# Reading a Nanobody Interface on a DUF86 Protein

A phenylalanine sits in one of the target's helices, and a nanobody that settles here has to find something greasy to lay against it. Around that ring are more nonpolar side chains, but also several acids and a lysine, so the site asks for oil in some places and charge in others. The target is a DUF86 domain-containing protein from *Methanobacterium*.

Target sequence: MTSNIFLDHILQSIDLIEDYTKDITKEEFLSTGFIHEPVIRRVKIIGESVKNMPCDFKDKYPEIPWETIANVRDVLESGDCDLDVVWETVKDEIPVLKTEILKINEVKITY

Starting nanobody sequence: DVQLVESGGGLVQPGGSLRLSCAASESLSSIGVIAWYRQGPGEQRELVAVIFHRGSSNYADSVKGRFTISRDNAKNMVYLLMSNLRPEDTAVYYCNRINYEPWGQGTQVTVSS

Folding the sequences together gives this model.
């Protein structure tokens, strides 16, 4: 548990995304609503947590791609849900985000 | 490759309950999502429920509130508890990874008065 509730929500959602996509190919993800719908929900939660996080906190960590993650949430919220974008986010963006968040001194190893 | 073997099917009355079992030939601890599918007479195989490695689940609308999928990774077992069964639940039930071949023999569930 961290002192930043938004970081806790991000890390929890990343953990769920990793679980949901364990041993899943892109083709299985694209074709299986039982999998990609909860993943989409978790990506949206991550983006919302980034948007609600205080700007002064985000300014301390400019190496973290805050805007990239928030922009994915905005695209998904517009109702134009591109599953390729979701998959790319899971495979390319989420691991980078996780790595950078775990470098923050306030993040405890309960994860 | 992991083989998944279904059992526990049978004949039940409408409103009855039945628990299906899915036994894995190897450890489930490394396997991600496992699903129950069903195929009624003359129908295509359809997803009924999924369970993820850490126990979260998702269900088809037609079975929500009546079916419960569960997973015991230590025992290499996946279960489907079916309650308040209806004639339209009559099908051969299959346990498998997502769209993975080959399929097992399945287990027949028949809901009839």
């Amino acid at each position: 548990m961290t002192s930043n509730i938004f970081l806790d929500h991000i890390l929890q959602s990343i953990d769920l995304i990793e679980d949901y996509t364990k041993d899943i190919t892109k083709e299985e993800f694209l074709s299986t609503g039982f999998i990609h719908e909860p993943v989409i929900r978790r990506v949206k939660i991550i983006g919302e947590s980034v948007k609600n996080m205080p700007c002064d906190f985000k300014d301390k960590y400019p190496e973290i791609p805050w805007e990239t993650i928030a922009n994915v949430r905005d695209v998904l919220e517009s109702g134009d849900c591109d599953l390729d974008v979701v998959w790319e986010t899971v495979k390319d963006e989420i691991p980078v985000l996780k790595t950078e968040i775990l470098k923050i001194n306030e993040v405890k190893i309960t994860y | 490759d992991v083989q998944l073997v279904e059992s526990g099917g049978g004949l039940v009355q409408p409103g009855g309950s039945l628990r299906l079992s899915c036994a894995a030939s190897e450890s489930l601890s490394s396997i991600g999502v496992i699903a129950w599918y069903r195929q009624g007479p003359g129908e295509q195989r359809e997803l009924v429920a999924v369970i993820f490695h850490r126990g979260s689940s998702n269900y088809a609308d037609s079975v929500k509130g009546r079916f419960t999928i569960s997973r015991d990774n230590a025992k290499n077992m996946v279960y489907l508890l079916m309650s308040n069964l209806r004639p339209e639940d009559t099908a051969v039930y299959y346990c498998n990874r997502i769209n993975y071949e080959p399929w097992g023999q399945g287990t027949q569930v028949t809901v009839s008065s």

The phenylalanine is the target's F34. In the starting design, the binder's L47, V50 and N58 all lie against it, and the N58 side chain also hydrogen-bonds to its backbone. The binder's F52 covers the target's Y20 and I35, H53 rests on K22, and I98 leans on E28. R54 forms a salt bridge with D15 and contacts D19, V33 meets I24, and the backbone of G32 hydrogen-bonds to D23.

Structures and outcomes alike are computed, not measured: a model predicts each complex, and the effect of each change is inferred from that prediction. Each variant is compared with the template, the best design so far.

## 1. H to K at position 53

Position 53 is in CDR2. What happens when its histidine becomes a lysine, longer and more firmly positive?

The variant is predicted to bind more weakly, so the template stays. H53 lies against the target's K22. K53 gives up that contact, and its backbone hydrogen-bonds to D19 instead. Repulsion between two lysines probably explains the lost contact.

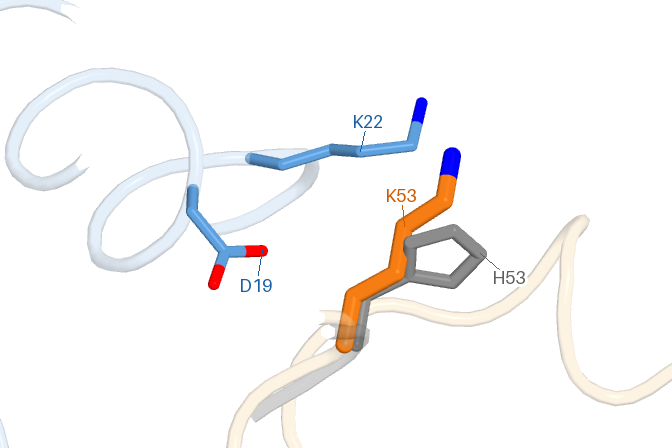
Close-up of H to K at position 53 with the target's D19 and K22; the old side chain is gray, the new one orange and the target's residues blue. Each close-up shows one of several predicted models, with close polar atoms joined by dashes; the description keeps to bonds found in a majority of the models.

## 2. F to L at position 52

Next door in CDR2, F52 becomes leucine. Can a nonpolar side chain without a ring do the same job?

Computed binding goes down sharply, and the template is unchanged. F52 covers the target's Y20 and I35, whereas the model finds no reliable placement for the leucine variant. Leucine is still greasy, so the loss of the aromatic ring is the likelier problem.

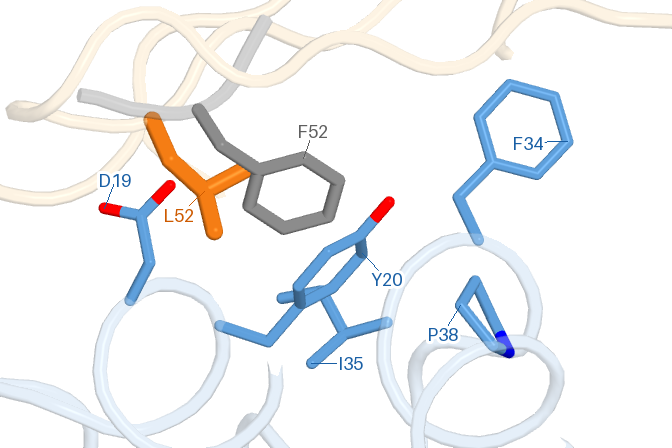
F to L at position 52, shown with the target's D19, Y20, F34, I35 and P38.

## 3. I to W at position 98

I98 is in CDR3. Does a much larger aromatic side chain, tryptophan, serve better there?

The calculation strongly disfavors it, and the template stays. The isoleucine rests against the target's E28; with tryptophan, the predicted pose is too uncertain to read any contacts. Tryptophan may simply be too big for the space.

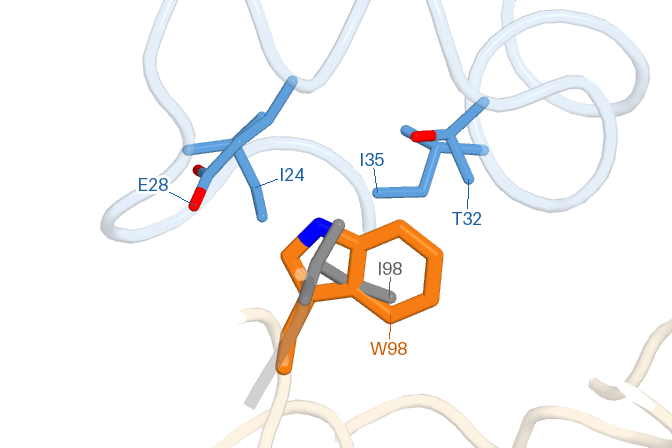
I to W at position 98, with the target's I24, E28, T32 and I35 nearby.

## 4. N to Y at position 99

The neighboring CDR3 residue, N99, is small and polar. What does a tyrosine do in its place?

This variant is predicted to be highly deleterious and is not kept. N99 only brushes the target's S31 and T32, so little contact is there to lose. The tyrosine variant has no dependable pose, perhaps because the added bulk is hard to fit.

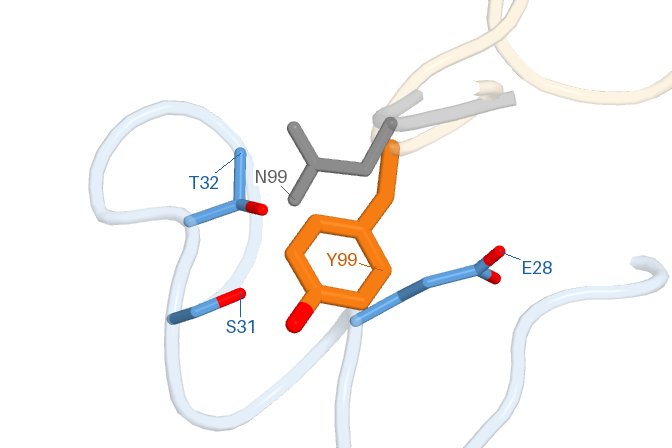
N to Y at position 99, drawn with the target's E28, S31 and T32.

## 5. I to H at position 31

In CDR1, I31 becomes histidine, trading a greasy side chain for a polar one. Does the interface notice?

Hardly: the change is predicted to be neutral, and the template carries on as it was. Both side chains make only light contact with the target's K22 and D23, which fits a position where the side chain matters little.

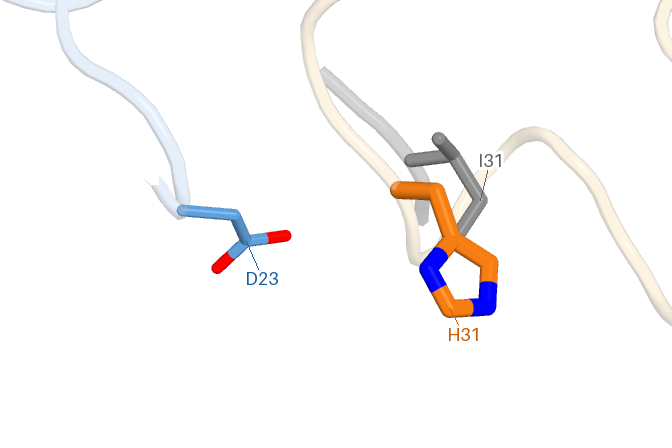
I to H at position 31 beside the target's D23.

## 6. R to K at position 54

Back in CDR2, R54 becomes lysine. The positive charge stays, but the side chain is different. Is that an even trade?

It is better than even: the variant is predicted to bind more tightly and becomes the new template. The contacts pull both ways. The salt bridge from R54 to the target's D15 disappears, while K54 keeps its contact with D19 and its backbone hydrogen bond there. Elsewhere, the binder's R97 gains a salt bridge with D23, which may be what outweighs the loss.

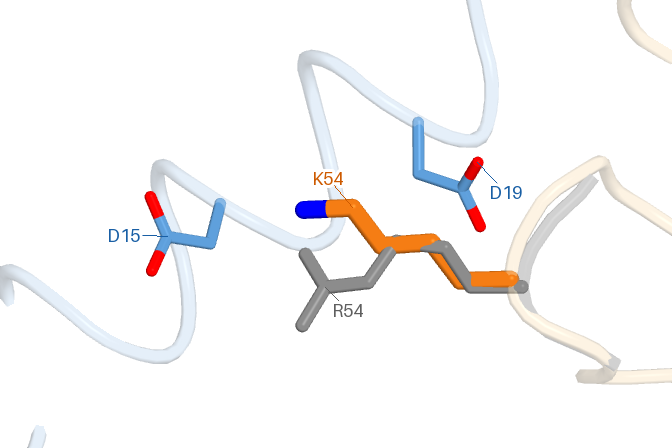
R to K at position 54, with the target's D15 and D19.

## 7. V to R at position 33

V33 in CDR1 is a compact, nonpolar residue. With so many acids on the target, would an arginine do more?

Computed binding falls a long way, and the K54 template stands. On paper the arginine looks rich. V33 has only slight contact with the target's K22, I24 and I35, while R33 lies against I24 and I35, hydrogen-bonds to the backbone of K22 and forms a salt bridge with E28. Yet the binder's R97 loses its salt bridge with D23. The large, charged newcomer probably disturbs more than it adds.

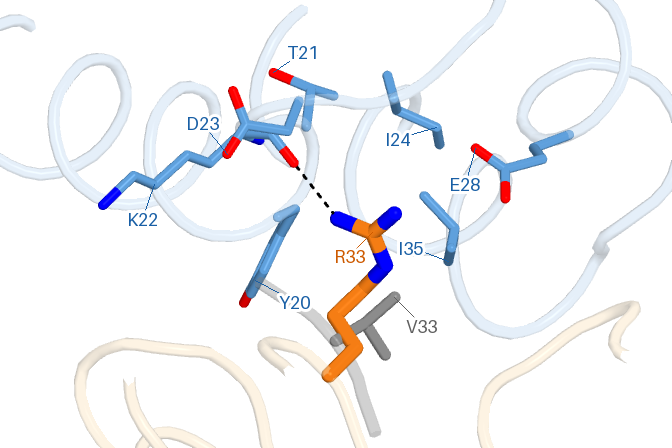
V to R at position 33 among the target's Y20, T21, K22, D23, I24, E28 and I35.

## 8. R to N at position 97

How much does the charge on R97, in CDR3, matter? Asparagine keeps the polarity and removes the charge.

It seems to matter a great deal: the variant is predicted to bind far more weakly, and the template holds. R97 forms a salt bridge with the target's D23, and N97 has no lasting contact. The binder's N99 moves against E28 as I98 leaves it. An uncharged side chain cannot replace the salt bridge, which is the likely cost.

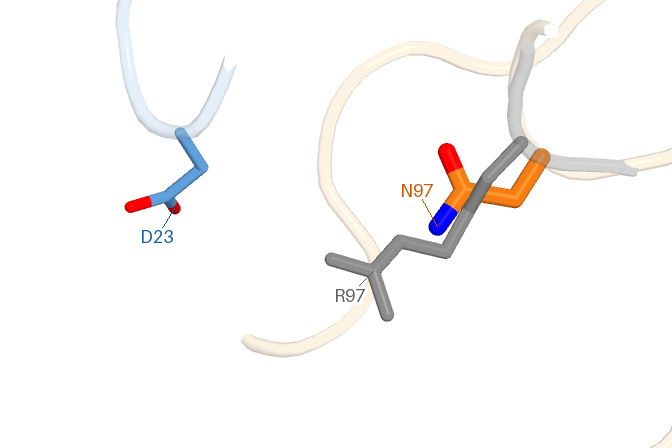
R to N at position 97, with the target's D23.

## 9. S to D at position 30

S30 lies in CDR1. What follows when this small polar residue becomes an acid?

The calculation favors the change, and this variant becomes the template. The contacts do not say why: serine and aspartate alike touch the target's K22 and D23 only lightly, and no other contact shifts.

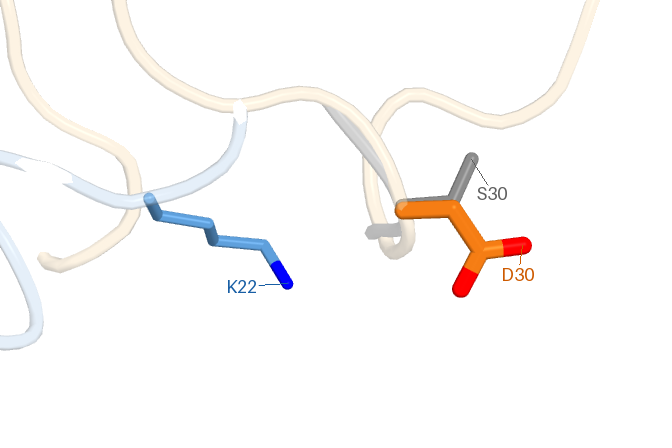
S to D at position 30 near the target's K22.

## 10. S to P at position 56

S56, in CDR2, becomes proline, which is less polar and more rigid. Does that help?

It makes no real difference to predicted binding, so the template is retained. S56 grazes the target's L16 and Y20, while P56 sits more firmly against Y20. The extra contact apparently earns nothing overall.

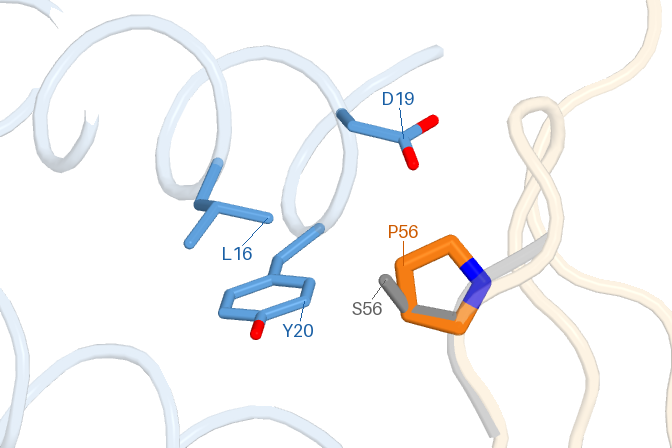
S to P at position 56, shown with the target's L16, D19 and Y20.

## 11. I to F at position 98

Position 98 returns with phenylalanine, an aromatic side chain smaller than tryptophan. Is it small enough?

Apparently not: the variant is predicted to be strongly deleterious, and the template is kept. I98 now touches both E28 and I35 on the target, but the phenylalanine variant has no trustworthy pose. As with tryptophan, a bulky ring seems a poor stand-in for isoleucine.

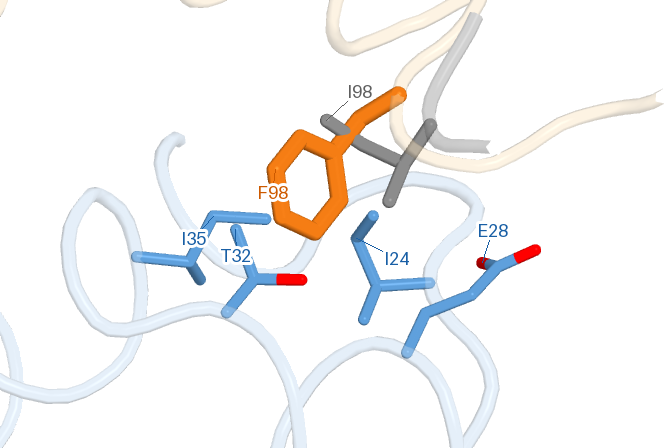
I to F at position 98, the variant laid onto the earlier design's pose, with the target's I24, E28, T32 and I35.

## 12. D to Y at position 30

The template's D30 becomes tyrosine. Can a large aromatic residue improve on the acid?

No, predicted binding weakens, and D30 stays. Both residues make the same faint contact with the target's K22 and D23, and the binder's I98 even gains contact with T32. Since the direct contacts match, they do not account for the drop; the tyrosine's bulk is a possible cause.

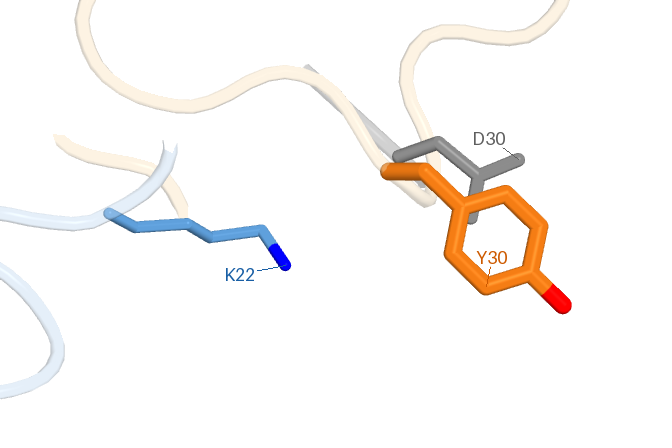
D to Y at position 30 beside the target's K22.

## 13. G to A at position 32

G32 in CDR1 has no side chain. What does the smallest possible addition, alanine, do?

The variant is disfavored by a wide margin, and the template remains. G32 lightly touches the target's K22 and D23, and with alanine the pose is no longer predicted with confidence. Even one methyl group may be too much here.

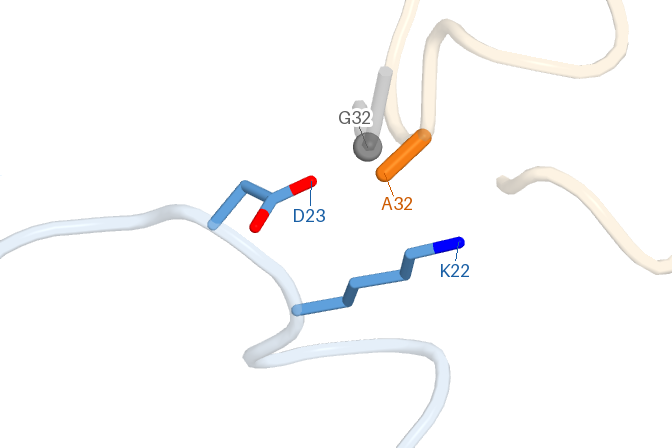
G to A at position 32, with the target's K22 and D23.

## 14. G to H at position 32

The same glycine now becomes histidine, which is larger and polar. Does polarity rescue the position?

It does not: computed binding drops steeply, and G32 is kept. Again the glycine's light contacts with K22 and D23 give way to an unreliable pose, in keeping with a position that has no room for a side chain.

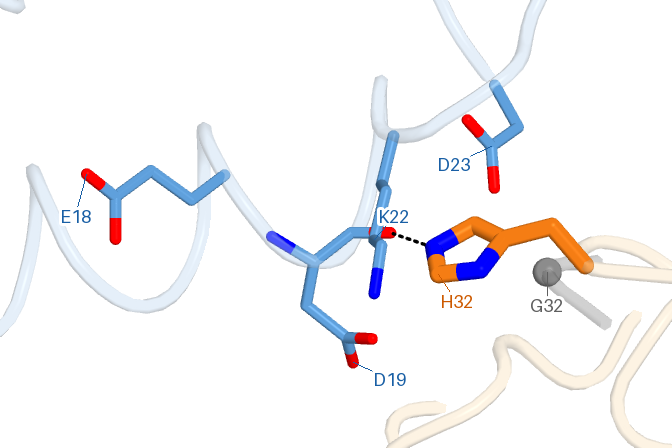
G to H at position 32 near the target's E18, D19, K22 and D23.

## 15. S to E at 29, N to V at 58, Y to R at 100

Three changes come together: S29 in CDR1 becomes an acid, N58 in CDR2 becomes nonpolar, and Y100 in CDR3 becomes positively charged. What is their joint effect?

Together they are predicted to be beneficial, and the triple variant is the new template. E29, like S29, only skims the target's K22. V58 loses the hydrogen bond to the backbone of F34 but still lies against that residue. Y100 has no stable contact, whereas R100 hydrogen-bonds to the backbone of D23 and forms a salt bridge with E28. The binder's I98 also picks up T32. R100 brings the most new contact, but this variant alone cannot divide the credit.

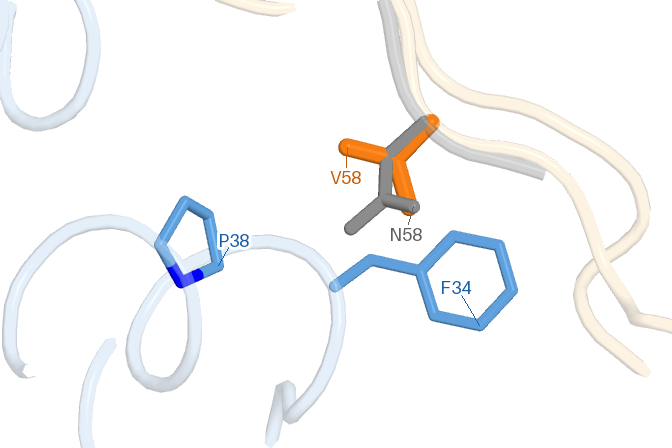
N to V at position 58, with the target's F34 and P38.

## 16. R to S at position 100

What if only R100 is changed, to a small, uncharged serine?

Computed binding goes down heavily, and R100 stays in the template. S100 loses both the hydrogen bond to D23's backbone and the salt bridge with E28. The binder's R97 swaps its salt bridge from D23 to E28, N99 gains a hydrogen bond to T32, and I98 leaves E28. These adjustments do not make up for the lost arginine, so its charge is probably important in this template.

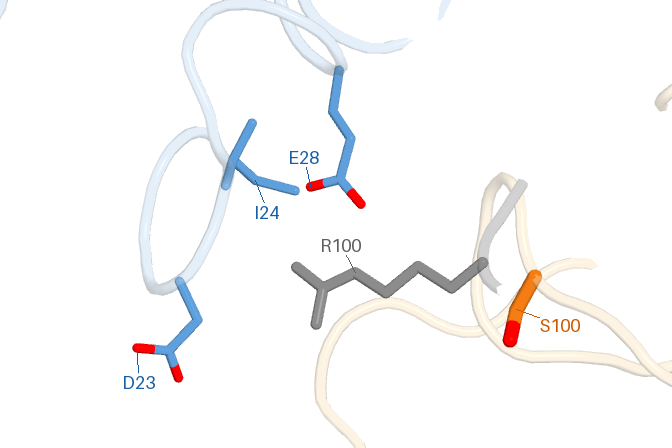
R to S at position 100 beside the target's D23, I24 and E28.

## 17. F to A at position 52

F52 is now cut down to alanine. How much does the interface lose?

The variant is predicted to bind more weakly, though the fall is not among the steepest, and the template stays. A52 touches the target's D19 and Y20 but no longer I35. The binder's V33 moves onto Y20 and I35, and S56 onto Y20, which may soften the loss of the ring.

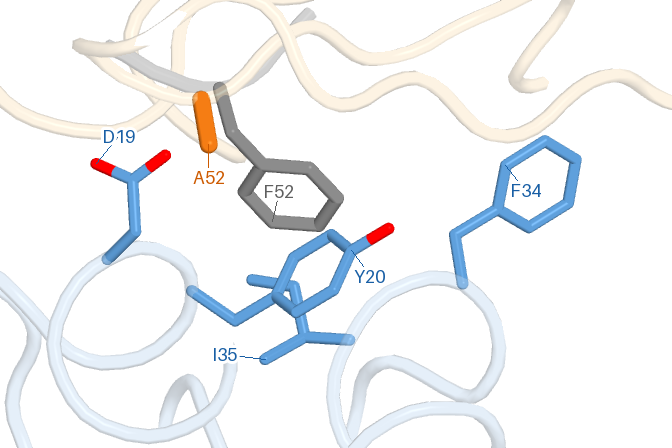
F to A at position 52, with the target's D19, Y20, F34 and I35.

## 18. F to Y at 52, H to D at 53, S to T at 56

Three CDR2 residues change at once: F52 gains a hydroxyl as tyrosine, H53 becomes an acid, and S56 grows slightly as threonine. Does the loop tolerate it?

The combination is predicted to be severely deleterious, and none of it is kept. In the template, F52 covers Y20 and I35, H53 rests on K22 with its backbone hydrogen-bonded to D19, and S56 skirts L16 and Y20. The variant has no credible pose, so the contacts cannot show which change does the harm.

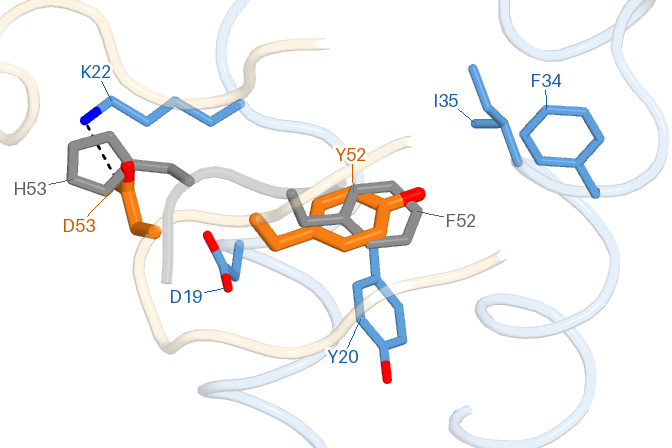
F to Y at position 52 and H to D at position 53, with the target's D19, Y20, K22, F34 and I35.

## 19. D to G at position 30

Finally, D30 becomes glycine, losing its side chain altogether. Is the acid needed?

Not by this calculation: the change is predicted to be neutral, and the template keeps D30. Aspartate lightly touches K22 and D23; glycine touches only K22. In this template, at least, the acid's charge seems to contribute little.

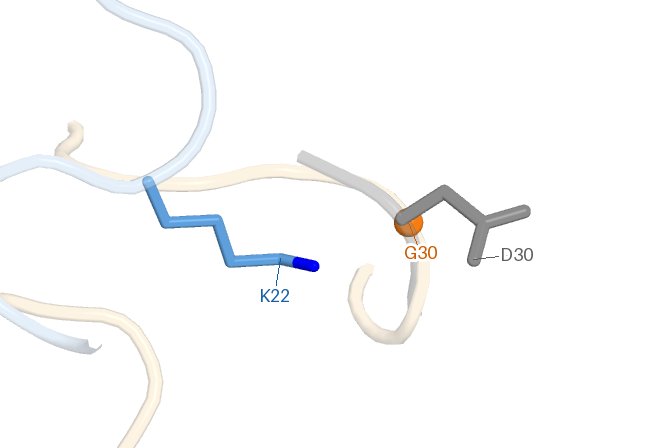
D to G at position 30, with the target's K22.

## The final design

The best design is the template from the fifteenth variant. It differs from the start by S29E, S30D, R54K, N58V and Y100R, and it is predicted to bind far more tightly.

Final nanobody sequence: DVQLVESGGGLVQPGGSLRLSCAASESLEDIGVIAWYRQGPGEQRELVAVIFHKGSSVYADSVKGRFTISRDNAKNMVYLLMSNLRPEDTAVYYCNRINREPWGQGTQVTVSS

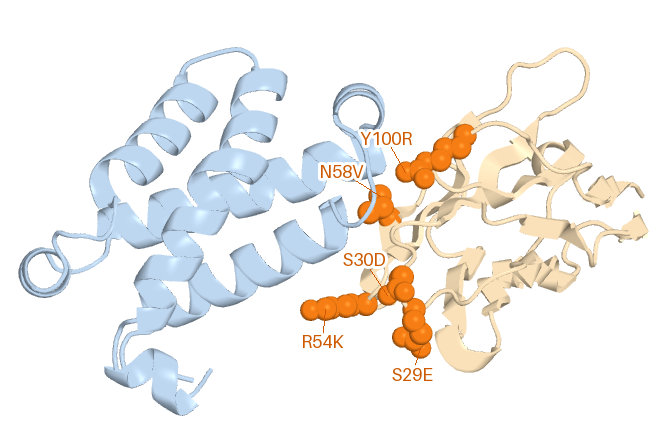
The whole final complex, with the target in pale blue, the binder in pale orange and the side chains that differ from the start as orange spheres.

## What this target wants from a binder

The predictions favor a greasy center with positive charge beside it. L47, V50 and V58 cover the target's F34. The first two are never varied, and V58 arrives with two other changes, so its own value is unproven. Position 52 favors phenylalanine, which spans Y20 and I35: leucine and alanine both do worse, and tyrosine fails only in company. Position 98 favors isoleucine, against E28, T32 and I35, over the larger rings of tryptophan and phenylalanine.

The target's acids reward well-placed positive charge. R97 pairs with D23 and R100 with E28, and replacing either with a small uncharged residue is predicted to be costly. At position 54, lysine is favored over arginine, even without the salt bridge to D15. Charge is no cure-all, though: arginine at position 33 gains a salt bridge and still does much worse. At position 53, beside K22, histidine is favored over lysine.

Size matters too. Position 32 favors glycine over both alanine and histidine, and position 99 favors asparagine over tyrosine. Position 30 accepts aspartate or glycine about equally, with tyrosine worse. Histidine at 31 and proline at 56 change little, and the separate effect of E29 is unknown.

The broad lesson is to keep the nonpolar center, place positive charge where it meets D23 and E28, and avoid bulk at tight positions. A new contact is only a clue, because several variants here gain contacts and are still predicted to bind no better, or worse.